# Reshaping a minibinder against an ArnR1-like protein

Target, an ArnR1-like winged helix-turn-helix domain-containing protein from Methanocella: MEKKEFEILKTLSYAGAMDVLFTVTRGKTKFTDIMFETKLNPGILNRLLKALMASDILEKDPDGYHLSNKGARIVSYTLDILALEGEKESHKDIKEILSAKTGQKVKA

Starting binder, 77 residues: SRARLVARLASPLVALTLVFLHQAVLRMTGKSPDEVSDEELRRVIRENRLVRRLNERAEREGVTEDQMIELFRIVFQ

The target's site is helical, with a greasy surface (F6, L9, L12, Y77, I81, L82, L84) and polar residues such as S13 and E85. Binder helices 1, 2, 4 and 5 face it. All structures and binding outcomes here are computed, and none has been tested experimentally.

Each variant changes the best binder so far, called the reference, and is compared with it. Residues are the binder's unless marked as the target's.

## R49→Y and I74→F

R49 forms a salt bridge with target E85, and I74 rests against target F6. What do two aromatics do here?

Result: A large predicted loss, with no reliable placement on the target. Tyrosine cannot replace the positive charge and phenylalanine may crowd target F6, so either could be responsible.

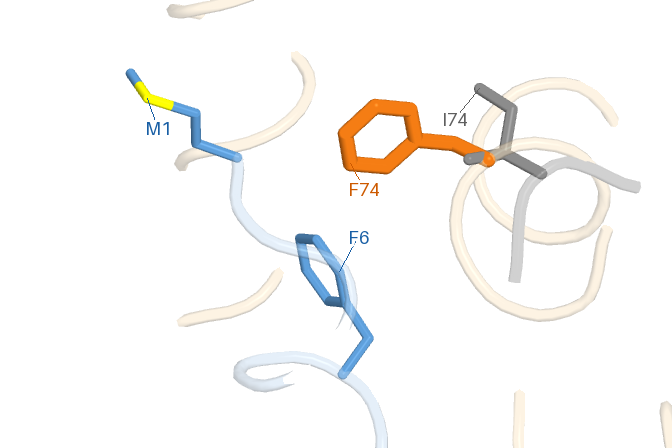
I74→F near target M1 and F6, with the old side chain gray, the new one orange and target residues blue. Throughout, dashed lines are the polar contacts of just the one model drawn; only those that persist from model to model count as bonds in the text.

## L16→M and F76→S

L16 sits against target Y77 and I81, while F76 covers target L9, K10 and S13. How do a flexible methionine and a small serine compare?

Result: The variant is predicted to bind much worse, and its position is uncertain. Losing the broad ring plausibly removes buried surface, though methionine may also fit poorly.

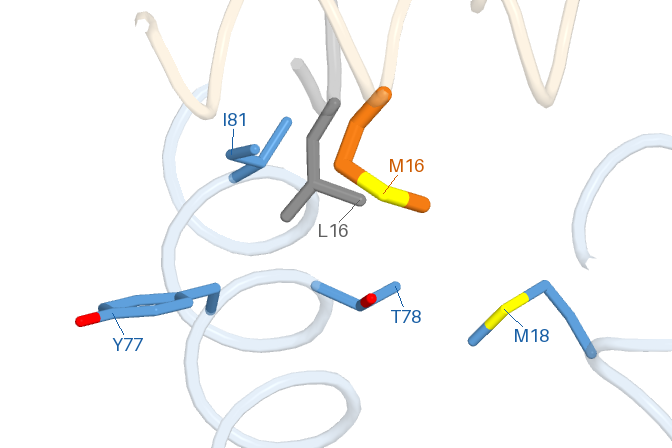
L16→M with target M18, Y77, T78 and I81.

## V6→A

V6, in helix 1, leans on target F6. What happens when it shrinks?

Result: Predicted binding is essentially unchanged, and the reference stays. Alanine makes no lasting contact with the target, suggesting that the valine's contact contributes little.

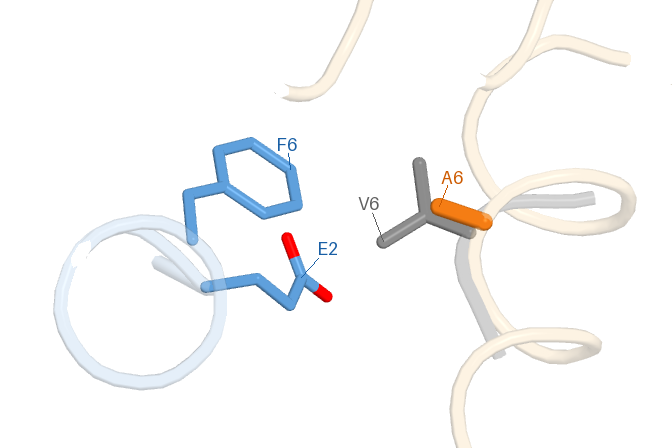
V6→A beside target E2 and F6.

## P12→E and R53→A

P12 lies against target Y77, and R53 grazes target E85. What comes of adding an acid and removing a base?

Result: Predicted binding is sharply reduced, and no dependable complex emerges. Glutamate may suit the aromatic neighbor poorly, while alanine removes a positive charge near target E85.

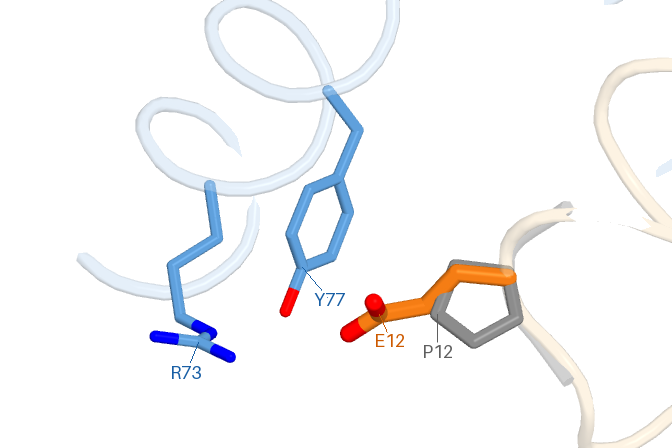
P12→E near target R73 and Y77, with the variant overlaid on the earlier pose.

## V51→F and I74→T

V51 has no regular contact with the target, whereas I74 meets target F6. How does the binder take one larger side chain and one more polar?

Result: The pair is computed to be unfavorable, with an uncertain binding mode. Threonine offers target F6 less greasy surface, and the new ring could disturb the binder's own packing.

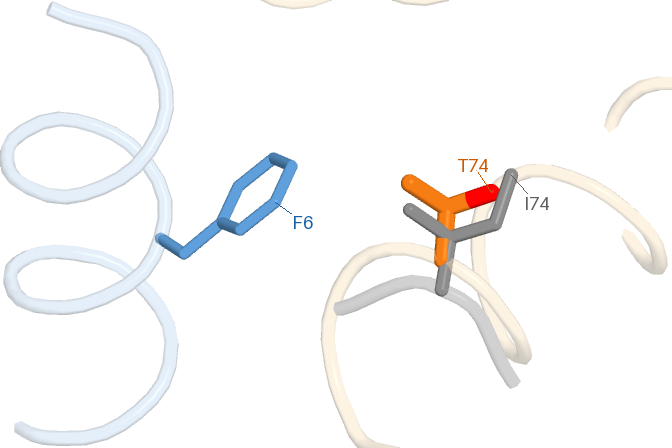
I74→T beside target F6.

## Q23→N and V75→Q

Q23 brushes target L12, S13 and M18, and V75 nestles against target F6 and L9. What do the two new amides do?

Result: They are predicted to impair binding severely, leaving the placement unresolved. A polar group between hydrophobic residues is a plausible cost at 75, but the shorter reach at 23 could matter too.

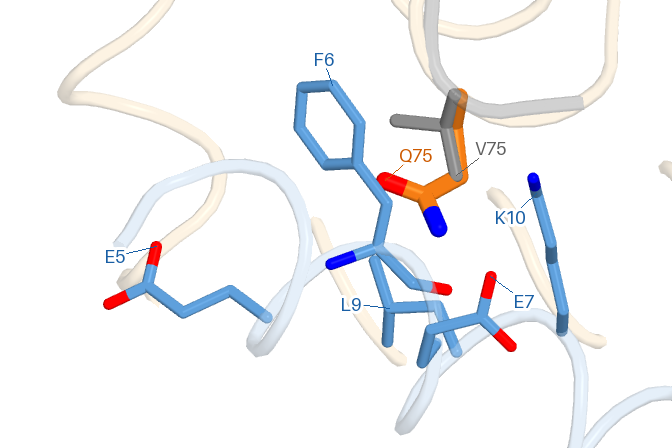
V75→Q among target E5, F6, E7, L9 and K10, with the variant overlaid on the earlier pose.

## V6→N and L9→Q

Both V6 and L9 touch target F6, and L9 also reaches target L9. What if this face of helix 1 turns polar?

Result: A large predicted loss, without a trustworthy docked structure. Burying amides against greasy residues probably costs them their hydrogen bonds to water. Position 6 tolerates alanine, but that does not clear asparagine.

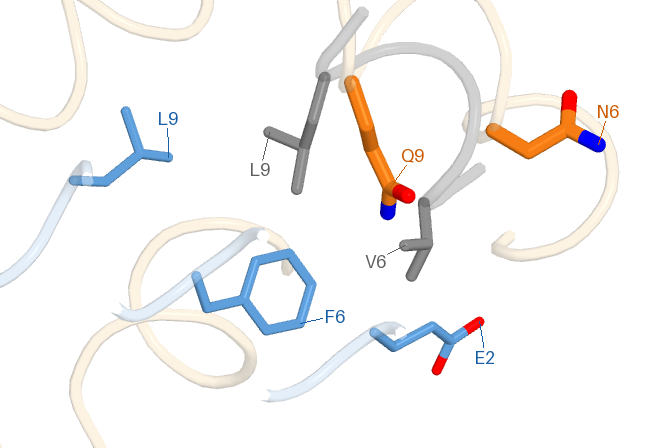
V6→N and L9→Q with target E2, F6 and L9.

## F20→L and V75→I

F20 spans target T78, I81 and L82, while V75 contacts target F6 and L9. How do hydrophobic replacements fare?

Result: Predicted binding is about the same, so neither is kept. L20 only skims target L82, I75 retains both of valine's partners, and R53 gains a salt bridge to target E85. Gains and losses may cancel.

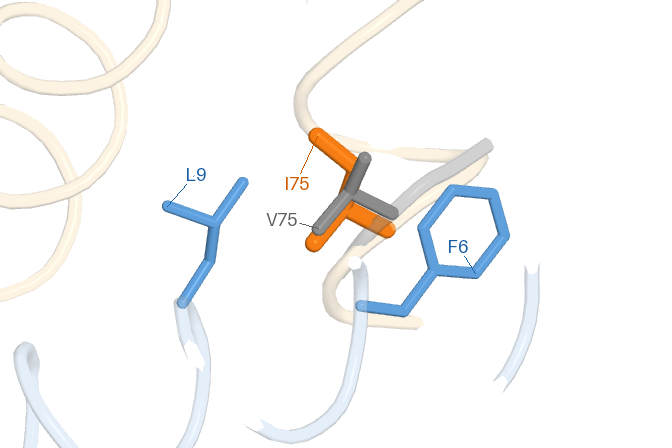
V75→I against target F6 and L9.

## L16→V and L54→R

Both leucines press on target I81, and L16 also meets target Y77. What follows from shortening one and charging the other?

Result: The variant is predicted to bind far worse and cannot be placed with confidence. Valine may leave a gap and is less suited to helices, while arginine brings charge to a hydrophobic patch.

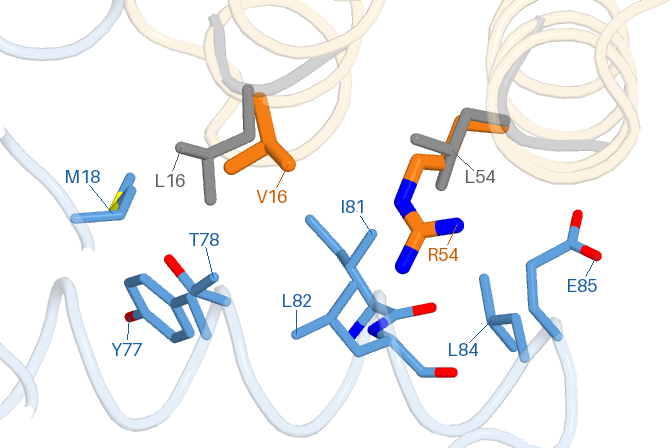
L16→V and L54→R near target M18, Y77, T78, I81, L82, L84 and E85, with the variant overlaid on the earlier pose.

## L26→N

L26, in helix 2, makes no consistent contact with the target. Does a polar residue make a difference?

Result: Predicted binding is improved, and this variant becomes the reference. N26 lightly touches target A15, too little to explain the gain. A polar side chain may simply suit the rim of the interface.

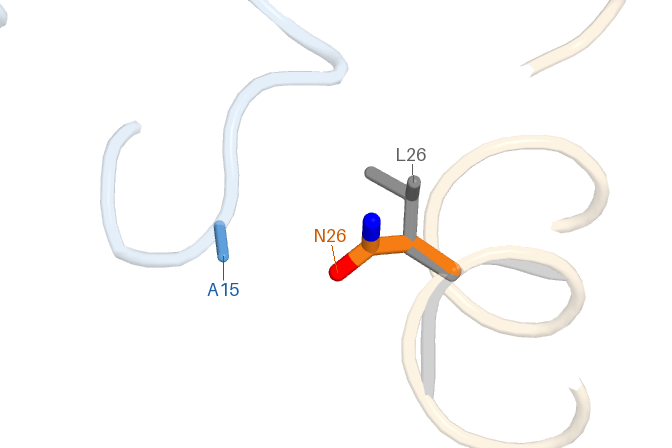
L26→N near target A15, with the old binder overlaid on the new pose.

## H22→N and N55→M

H22 rests against target S13 and hydrogen-bonds to it, while N55 has no stable target partner. What do asparagine and methionine bring?

Result: The pair is predicted to bind better, and both join N26 in the reference. N22 preserves the hydrogen bond, M55 stays off the target, and F76 loses contact with target S13. The compact amide may fit well, or methionine may steady helix 4; the contacts do not settle it.

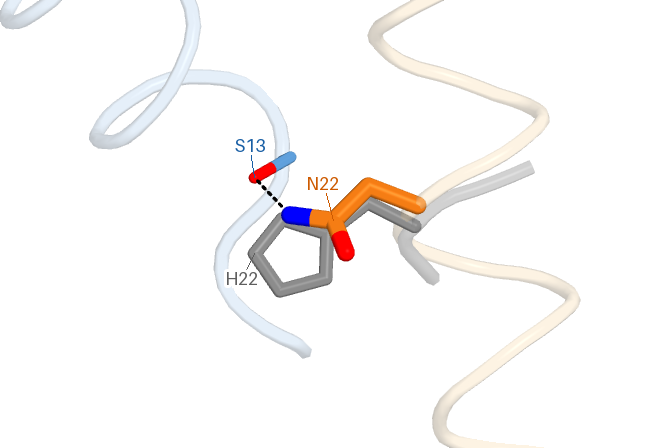
H22→N beside target S13.

## L9→V and L13→V

In this reference, L9 lies against target F6, and L13 just reaches target I81. What is the effect of shortening both?

Result: Predicted binding is reduced. V9 leaves target F6 and only grazes target E5 and L9, V13 still brushes target I81, and binder A15 loses target L9. The shorter side chains seem to loosen the hydrophobic fit.

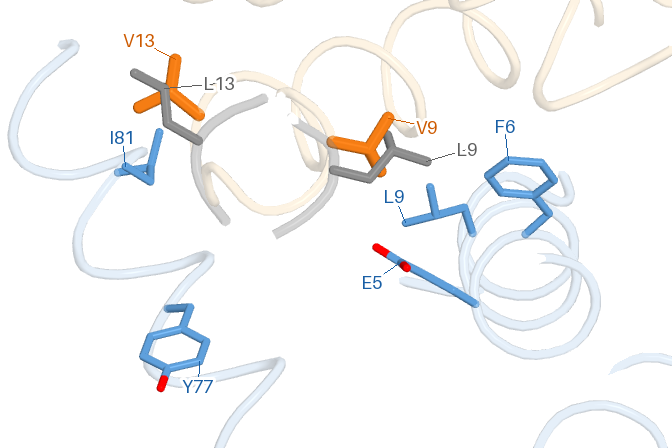
L9→V and L13→V with target E5, F6, L9, Y77 and I81.

## N22→Y and V75→I

N22 hydrogen-bonds to target S13, and V75 sits against target F6 and L9. How does extra bulk play out?

Result: It is computed to be strongly unfavorable. Y22 touches target S13 without the hydrogen bond, and I75 keeps valine's partners. Binder L9 gains target L9, while F76 trades that residue for target S13. Since isoleucine appeared earlier in a neutral pair, tyrosine is the likelier cause, though it is not tested alone.

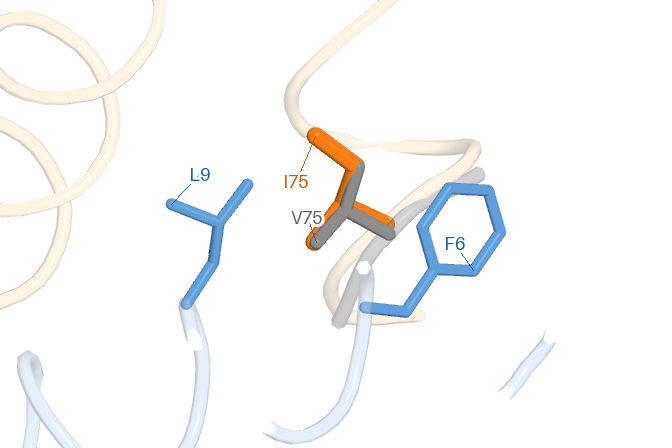
V75→I next to target F6 and L9.

## A58→V and F72→Y

Neither A58, in helix 4, nor F72, in helix 5, regularly touches the target. Do changes here register?

Result: A predicted gain, and both are carried into the reference. The new residues also stay clear of the target, but F20 shifts from target T78 to L82. Altered packing within the binder may adjust how its helices sit, though neither change can be credited separately.

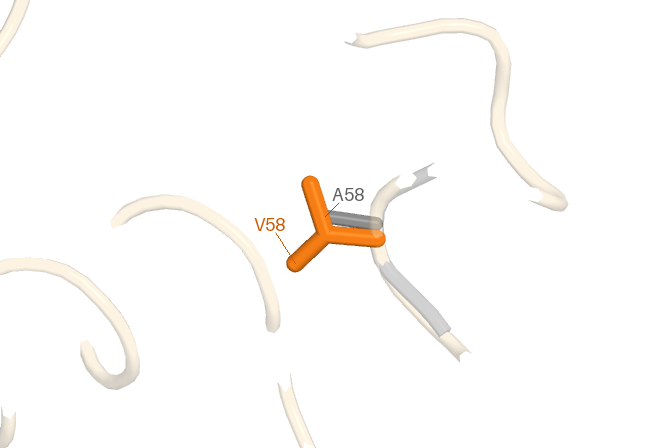
A58→V, with no target residue close enough to draw.

## S11→N and N48→D

S11 and N48 sit in loops, without persistent target contacts. What do these polar swaps do?

Result: Predicted binding holds level, and the reference is retained. Neither new residue engages the target, which probably explains the indifference.

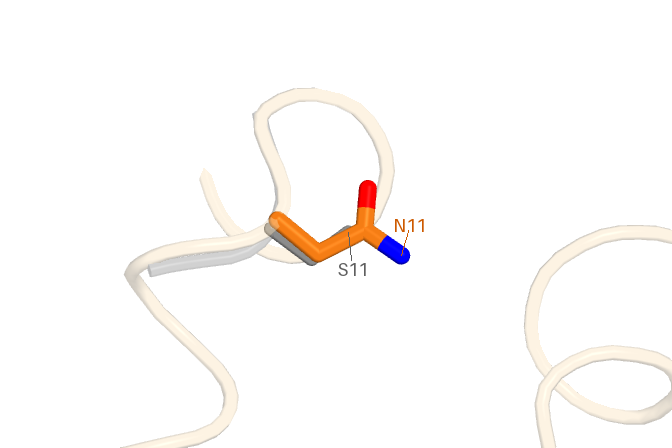
S11→N, with no target residue near enough to show.

## L16→F and F76→S

L16 contacts target Y77 and I81, and F76 now covers target L9 and K10. What if one position gains a ring as the other loses it?

Result: Predicted binding drops steeply, with no convincing arrangement of the two proteins. Both variants containing S76 fare this way, which casts suspicion on it, but both also replace L16.

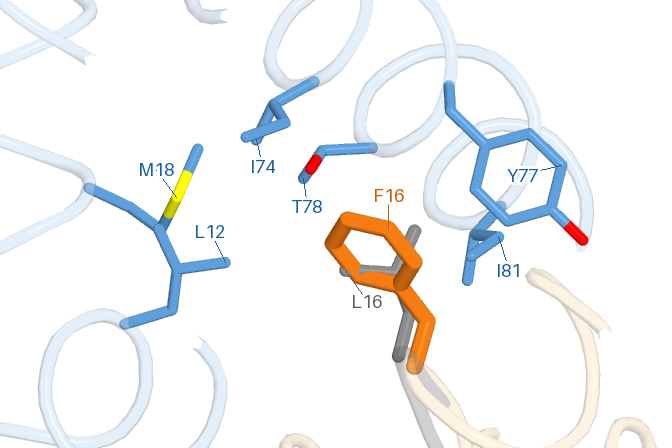
L16→F among target L12, M18, I74, Y77, T78 and I81.

## R53→H

By now R53 lies against target E85 and forms a salt bridge with it. How does histidine compare?

Result: This change is predicted to impair binding. H53 only brushes target E85, and the salt bridge is gone. Shorter and mostly uncharged at neutral pH, histidine likely lacks both the reach and the charge.

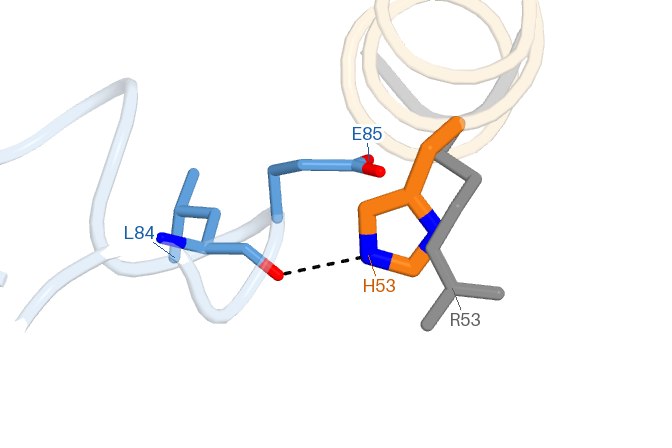
R53→H near target L84 and E85.

## F20→A and V75→F

F20 rests on target L82, and V75 on target F6 and L9. What happens when one shrinks and the other grows?

Result: The variant is predicted to bind much worse, and its docking is unresolved. Alanine may leave a hollow, and phenylalanine may overfill a space that accepts valine or isoleucine.

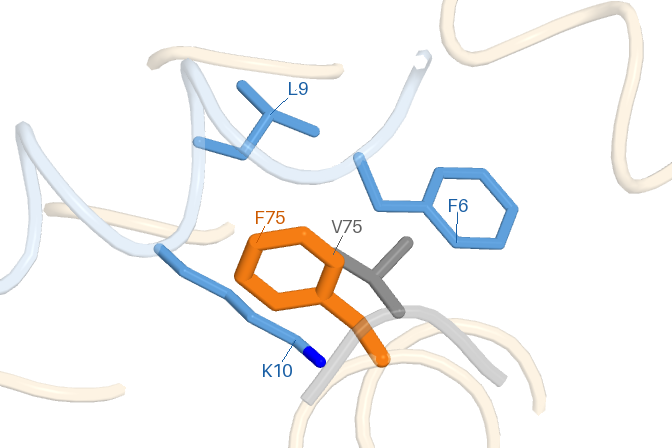
V75→F against target F6, L9 and K10.

## What this target wants

The best design carries H22→N, L26→N, N55→M, A58→V and F72→Y: SRARLVARLASPLVALTLVFLNQAVNRMTGKSPDEVSDEELRRVIRENRLVRRLMERVEREGVTEDQMIELYRIVFQ

It is predicted to bind far better than the starting binder, with a confidently modelled interface.

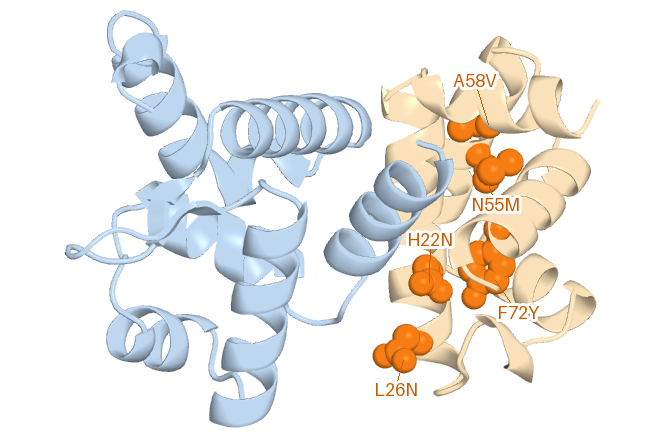
The final complex, with the target pale blue, the binder pale orange and side chains that differ from the start as orange spheres.

The predictions favor well-fitted hydrophobic side chains across two patches. Around target F6 and L9, these are binder L9, A15, V19, I74, V75 and F76, with V6 able to shrink to alanine. Along target Y77, I81 and L82, they are P12, L16, F20, L50 and L54. Most evidence here comes from paired changes, so the patches are better supported than any single position.

Polar contacts complete the modelled interface. A compact hydrogen-bonding residue at 22 suits target S13, and Q23 bonds to the backbone of target L12. Target E85 pairs with R53 and R57, and arginine is favored over histidine at 53. Asparagine is preferred to leucine at 26, while V58 with Y72 shows that positions off the interface can matter.

The predictions argue against putting polar or charged groups into the greasy patches, trimming their leucines to valine, adding rings at 22, 74 or 75, or giving up the salt bridge from R53.